# Editing a minibinder against a Micrococcales TDG/mug DNA glycosylase family protein

Target sequence: MSGLRGYQSFEEWMGTRVLSLIDVWPEHPRAAIVGINPSPGSVAAGHYFQGPLGRRQLGRIADALGWDVPDTGFFEEAGLAQGVGFTDIVKRPTPREVGVSAAELAHGRAVLATKLASRHVRLVIAVYRQPVAALLGAEGSPGLQPTRTSWGAQVFRLPGPFEVPARADEVMRGLVGLVEG

Starting binder, 64 residues: RRRYRRDEEERERLIEIIRRQAQRYERLGAFTPREMREFNRAVDELAERFGNDDLDEHFIPFEQ

This is the structural model for those sequences.
């Protein structure tokens, strides 16, 4: 019995031990949801994307893909059931992305690419622009990116949480086409 | 001109509401169900009235 909640794990991050969220992987991942880094609130809950904007963004995925998300609002079991993993660029929690240094992003980019490639992930669902930049070298635009990762994966960027709803819905229909194809 | 100023002021009001709620989340580590509903209502209103993808890129970079 570890005393840890949910997916909490002590991680070695660039020489420092931090309490974070362990990567969540299905046995044969076909896709991965990638965020920037966990918030302190998400780590405390032991689950990915538990802050207000995170829940909003993941709710869009769940709604579009028909996930059965429990009343808790925890996404991981629904994602796993559909072959979808969860990870971040940076494992050190901060309240805001501004707390993540350039060095941390550079380190995290290399680690992220390695873990996705080694698992043969064919679709990356980037929750924000930063994972797109990490994998493709540019922030892109909402929707399917015109270039692929170095190992051939497609990258889909979610619409921003403040995007006009009709436009956000249009973008999310693109995700459905990618998963069903 | 006066309509433009009122629209800008209203946009800034909604943004400040959302920013304050995000700051409360940072301090508390969680929202109650009521606070979550209030946050979502403010975000929905901003998105409906003033939304575009560029707004979130520069503006409220909190929590994953």
């Amino acid at each position: 019995m570890s005393g840890l909640r949910g997916y909490q794990s002590f991680e070695e991050w660039m020489g420092t031990r931090v309490l974070s969220l362990i990567d969540v992987w299905p046995e044969h991942p076909r896709a991965a949801i990638v965020g920037i880094n966990p918030s302190p609130g998400s780590v405390a809950a032991g689950h990915y994307f538990q802050g207000p904007l995170g829940r909003r963004q993941l709710g869009r995925i769940a709604d579009a893909l028909g996930w059965d998300v429990p009343d808790t609002g925890f996404f991981e079991e629904a994602g796993l059931a559909q072959g979808v993993g969860f990870t971040d660029i940076v494992k050190r929690p901060t309240p805001r992305e501004v707390g993540v240094s350039a060095a941390e992003l550079a380190h995290g980019r290399a680690v992220l690419a390695t873990k996705l490639a080694s698992r043969h992930v064919r679709l990356v669902i980037a929750v924000y622009r930063q994972p797109v930049a990490a994998l493709l070298g540019a922030e892109g635009s909402p929707g399917l990116q015109p270039t692929r990762t170095s190992w051939g994966a497609q990258v889909f960027r979610l619409p921003g949480p403040f995007e006009v709803p009709a436009r956000a819905d249009e973008v999310m229909r693109g995700l459905v086409g990618l998963v069903e194809g | 001109r006066r309509r433009y100023r009122r629209d800008e002021e209203e946009r800034e009001r909604l943004i400040e509401i959302i920013r304050r709620q995000a700051q409360r989340y940072e301090r508390l580590g969680a929202f109650t169900p009521r606070e979550m509903r209030e946050f979502n209502r403010a975000v929905d209103e901003l998105a409906e009235r003033f939304g575009n993808d560029d707004l979130d890129e520069h503006f409220i970079p909190f929590e994953q």

The target site includes a helical stretch from P52 to R56, the segment from P161 to P165, and loops bearing T72, R96 and Y128. The binder meets it with two helices, their connecting loop and a long tail. All structures and binding effects here are computed predictions, not measurements.

Each mutant is compared with the parent sequence, meaning the best design so far.

## Helix 2 and the tail tip

Problem: How does predicted binding shift, if at all, with V43I?

Solution: It shifts upward, and V43I joins the parent sequence. Like valine, this helix 2 isoleucine rests against target R56 and F162, and its extra carbon may fill the space better. The binder also repositions, so its N40 gains hydrogen bonds to target R56 while its I18 leaves target F162.

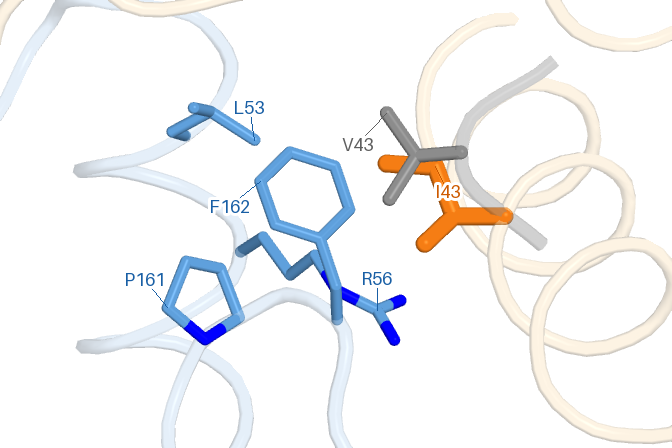
V43I near target R56 and F162, with the old side chain gray, the new one orange and target residues blue. Throughout, dashed lines are the polar contacts of just the one model drawn; the text counts only contacts that most of the models share.

Problem: Does E63Q make the binder stickier?

Solution: No, it is predicted to be about equally sticky, so the parent sequence stays. This tail glutamate only grazes target L53 and G54. Glutamine lies against target Y128 and hydrogen-bonds through its backbone to G54 and Y128, but these additions bring no evident benefit.

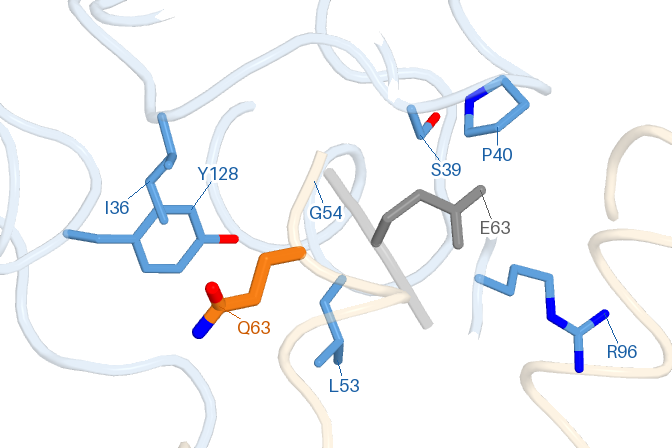
E63Q near target L53, G54 and Y128.

## The helices and tail around target P52, R56 and F162

Problem: If we introduce Y25Q, should we expect improvement?

Solution: No, expect a decline. The helix 1 tyrosine covers target Q50, G51, P52 and R55. Glutamine keeps the hydrogen bond to the Q50 backbone but packs only against P52. Losing the ring's broad contact with little in return probably explains the cost.

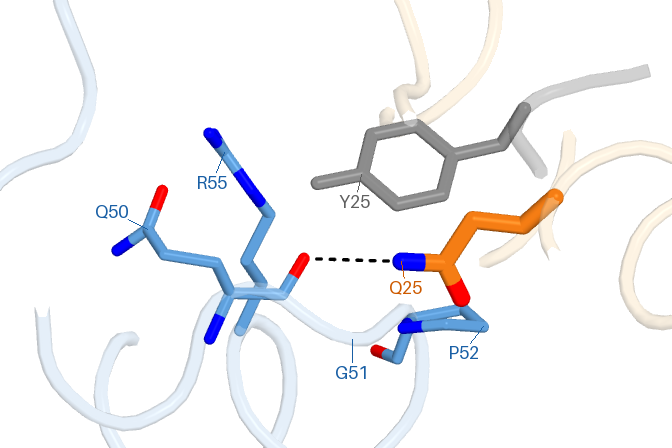
Y25Q beside target Q50, G51, P52 and R55.

Problem: Does Y25R+I60M+E63T make a better binder?

Solution: No, the prediction is a worse one. Of the tyrosine's contacts, R25 keeps only target P52. In the tail, M60 gives up isoleucine's contact with target R96, while T63 gains packing and a backbone hydrogen bond with target Y128. The losses may outweigh that gain, though no single edit can be blamed.

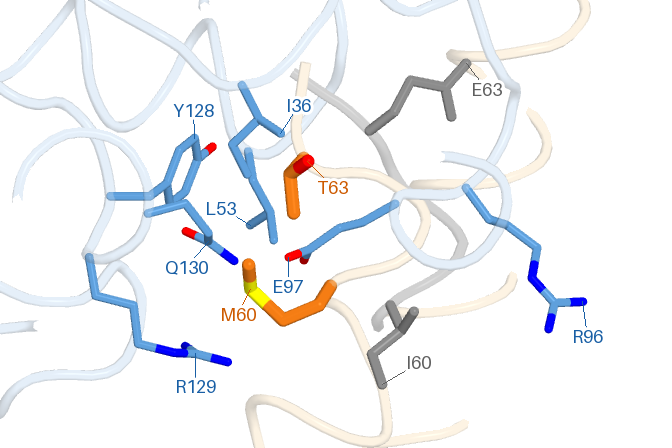
I60M and E63T near target R96, Y128 and R129.

Problem: Does A22V+N40W+E48N retain, exceed or fall short of the parent sequence's predicted binding?

Solution: It is predicted to fall far short, and the binder cannot be placed reliably. In the parent sequence, binder A22 skims target P52, binder E48 skims target V164 and P165, and binder N40 hydrogen-bonds to target R56. Bulky tryptophan could disrupt that last pairing, but the edits' effects cannot be separated.

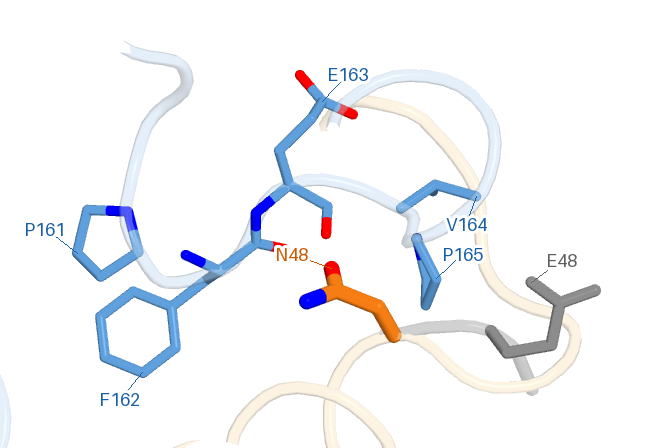
E48N laid onto the parent sequence's pose, near target V164 and P165.

Problem: If A47L+F59T+F62T is the only difference, does binding remain the same?

Solution: Yes, it is predicted to stay about the same, and the edits are not kept. On helix 2, L47 reaches target F162 and P165, which alanine hardly meets. In the tail, T59 loses the ring's contact with target F162, while T62 still touches target L53. Gains and losses may cancel.

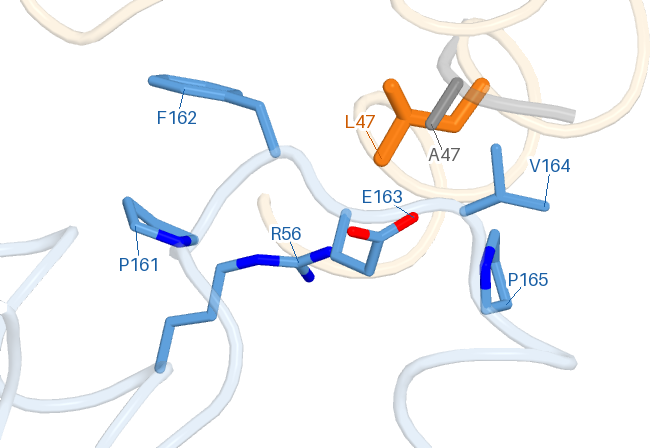
A47L near target F162 and P165.

Problem: Which way, if any, does Y25H+D44E+L55I move binding?

Solution: Predicted binding drops sharply, leaving no trustworthy pose. The edits alter the tyrosine over target P52, the helix 2 aspartate salt-bridged to target R56, and a tail leucine against target F162. Each looks chemically mild, and without new contacts to inspect, the cause remains unresolved.

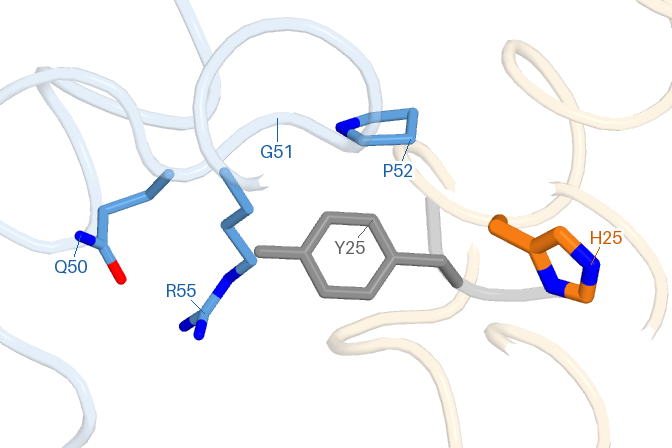
Y25H with target Q50, G51, P52 and R55.

Problem: Is the binder stickier with N40Q?

Solution: No, it is predicted to be far less sticky. On helix 2, asparagine hydrogen-bonds to target R56 through both side chain and backbone. Glutamine keeps a side-chain bond and leans on R56, but the backbone bond disappears and the binder moves. The longer amide probably fits this spacing poorly.

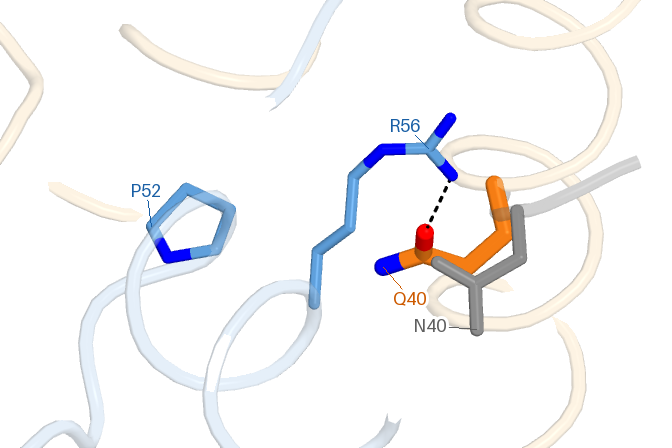
N40Q near target P52 and R56.

## The connecting loop and the aromatic contacts

Problem: Should we expect Y25I+F31Y+P61G to improve the binder?

Solution: Yes, improvement is expected, and all three edits enter the parent sequence. I25 keeps only target P52, a nonpolar partner suited to isoleucine. In the connecting loop, F31 merely brushes target R55, whereas Y31 settles against target D71 and T72. Tail position 61 remains marginal near target R96. Binder T32 also gains a hydrogen bond to target R55, and binder E26 and M36 now meet target P52. These gains may offset losing Y25, but the credit belongs to the combination.

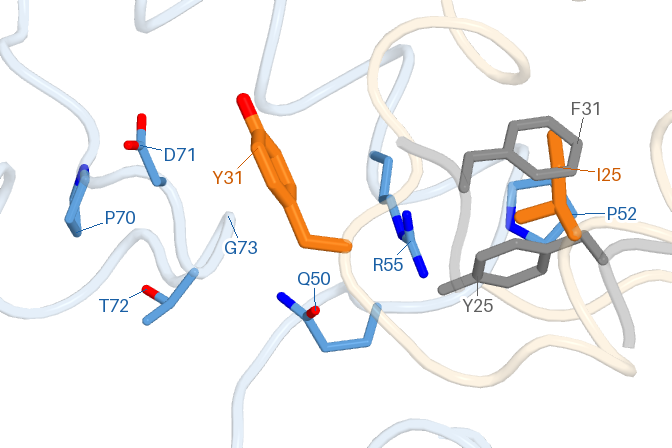
Y25I and F31Y near target P52, R55, D71 and T72.

Problem: Does F62W make this a better binder?

Solution: No, it is predicted to be little different, so F62 stays. Tryptophan turns glancing tail contacts with target L53 and R96 into packing against both and P52, and adds a backbone hydrogen bond with L53. Binder E26 loses target P52, perhaps offsetting the larger ring's contribution.

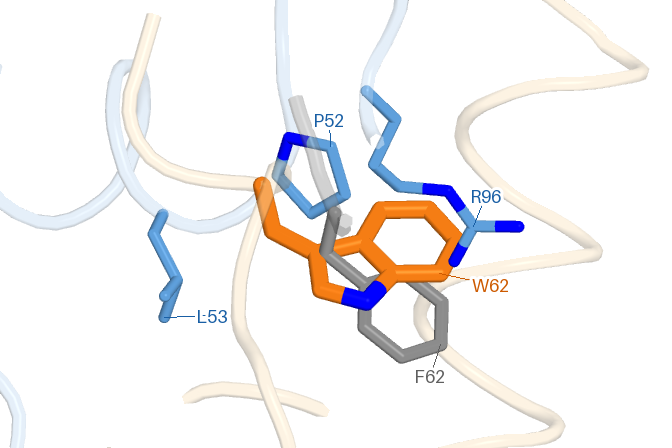
F62W beside target P52, L53 and R96.

Problem: Does A47V retain, exceed or fall short of the parent sequence's predicted binding?

Solution: It is predicted to exceed it, and A47V is carried forward. Alanine on helix 2 scarcely reaches target F162, E163 and V164, while valine nestles against F162 and V164. Its branched, nonpolar side chain plausibly closes a gap between hydrophobic surfaces. Binder P33 also gains contact with target D71.

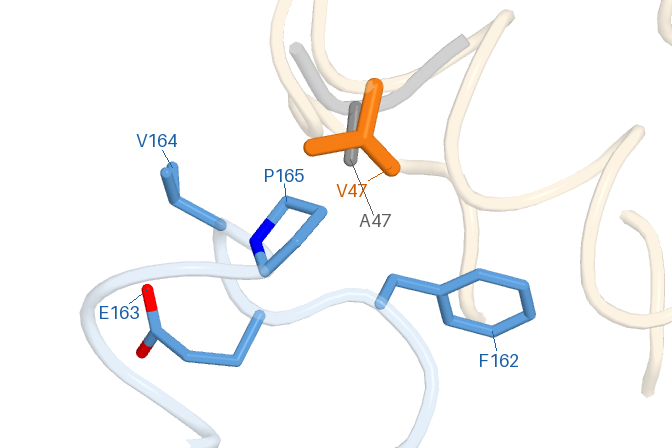
A47V beside target F162, E163, V164 and P165.

Problem: With F59L as the only difference, does binding stay the same?

Solution: No, it is predicted to decrease. The tail phenylalanine lies against target F162, whereas leucine finds no lasting partner. Binder N40 also loses its backbone bond to target R56. The ring probably supplies useful reach: threonine loses the same contact in the earlier mutant, where accompanying edits may compensate.

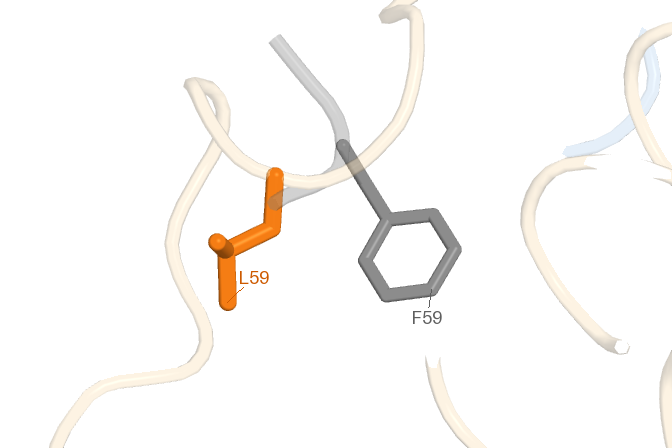
F59L, with the old binder laid onto the new pose.

Problem: How does binding shift, if at all, with A30D+D44R+G61H?

Solution: Predicted binding shifts downward. In the connecting loop, D30 trades alanine's contact with target F74 for a backbone hydrogen bond to target R55. R44 still touches target P165 but loses the salt bridge to R56. In the tail, H61 gains packing and a hydrogen bond with target R96. Reversing the charge beside R56 is a plausible cause, though it is not tested alone.

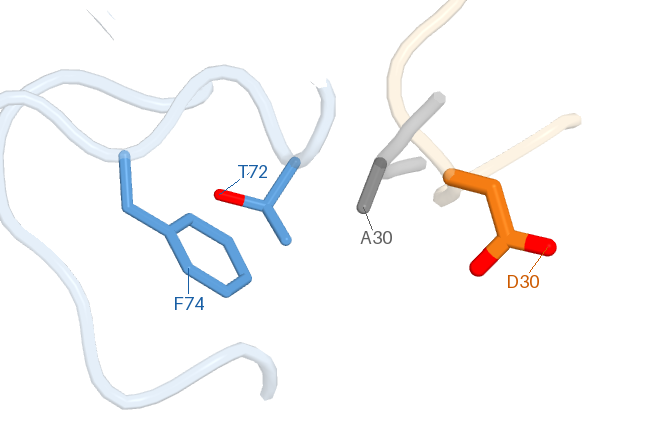
A30D near target T72 and F74.

Problem: Does F39L make the binder stickier?

Solution: No, it is modelled as less sticky. The helix 2 phenylalanine spans target P52 and L53, but leucine reaches only P52. Backbone hydrogen bonds from binder G29 to target R55 and from binder N40 to target R56 also vanish. The ring's breadth seems to matter beyond its hydrophobicity.

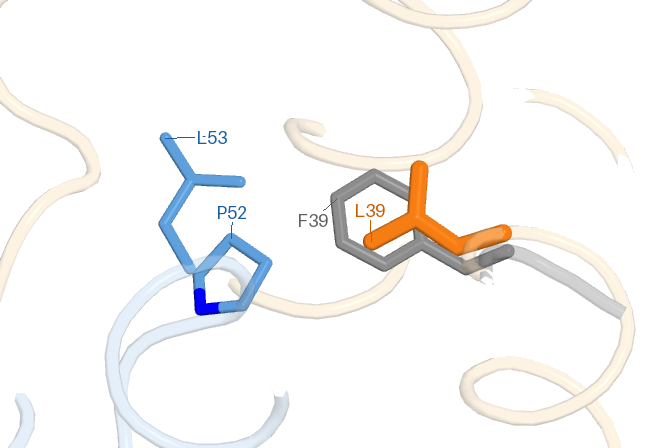
F39L beside target P52 and L53.

Problem: If we introduce N40D+L55M+E63Q, should we expect improvement?

Solution: No, expect a decline. D40 replaces asparagine's hydrogen bonds to target R56 with a salt bridge. M55 still meets target F162, and Q63 keeps target Y128 but loses the backbone bond with G54. Binder D44 already pairs with R56, so another acid may add little, although the edits are not isolated.

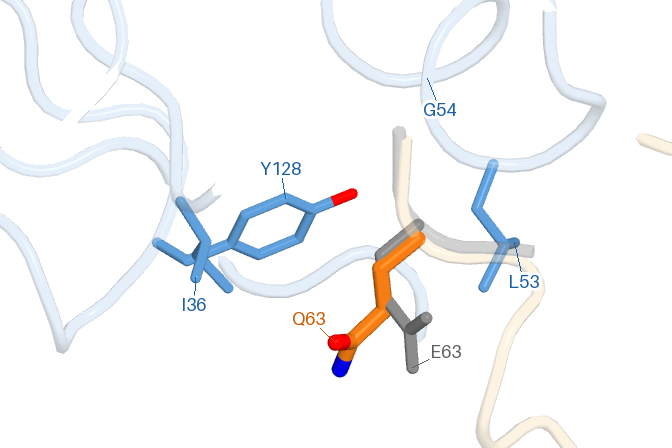
E63Q near target L53, G54 and Y128.

## The whole interface

The best design carries Y25I+F31Y+V43I+A47V+P61G and is predicted to bind far better than the starting binder.

Final sequence: RRRYRRDEEERERLIEIIRRQAQRIERLGAYTPREMREFNRAIDELVERFGNDDLDEHFIGFEQ

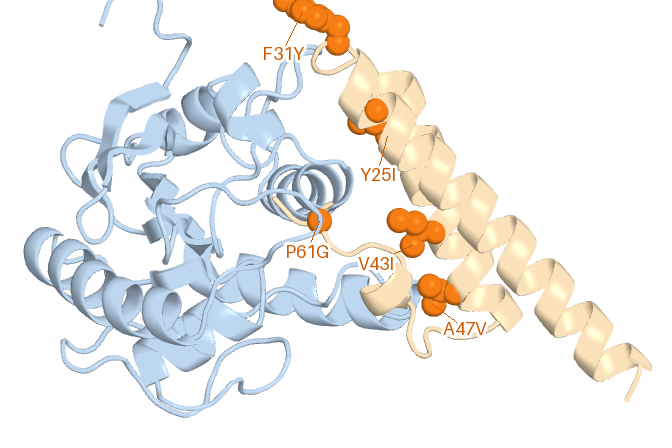
The final complex, with the target pale blue, the binder pale orange and side chains that differ from the start as orange spheres.

The predictions favor nonpolar packing around target F162, with branched side chains at binder I43 and V47 and an aromatic ring at F59, alongside L55. Over target P52 and L53, they favor the broad ring of binder F39. At target R56, they favor the short amide of binder N40, with acidic D44 supplying a salt bridge. Binder I25 on target P52 and binder Y31 on target T72 are supported only as a set with G61.

The predictions argue against lengthening binder N40, shrinking F39 or F59 to leucine, or putting glutamine at position 25. Less certainly, they disfavor a positive charge at position 44. Extra tail contacts at positions 62 and 63 bring no clear predicted gain.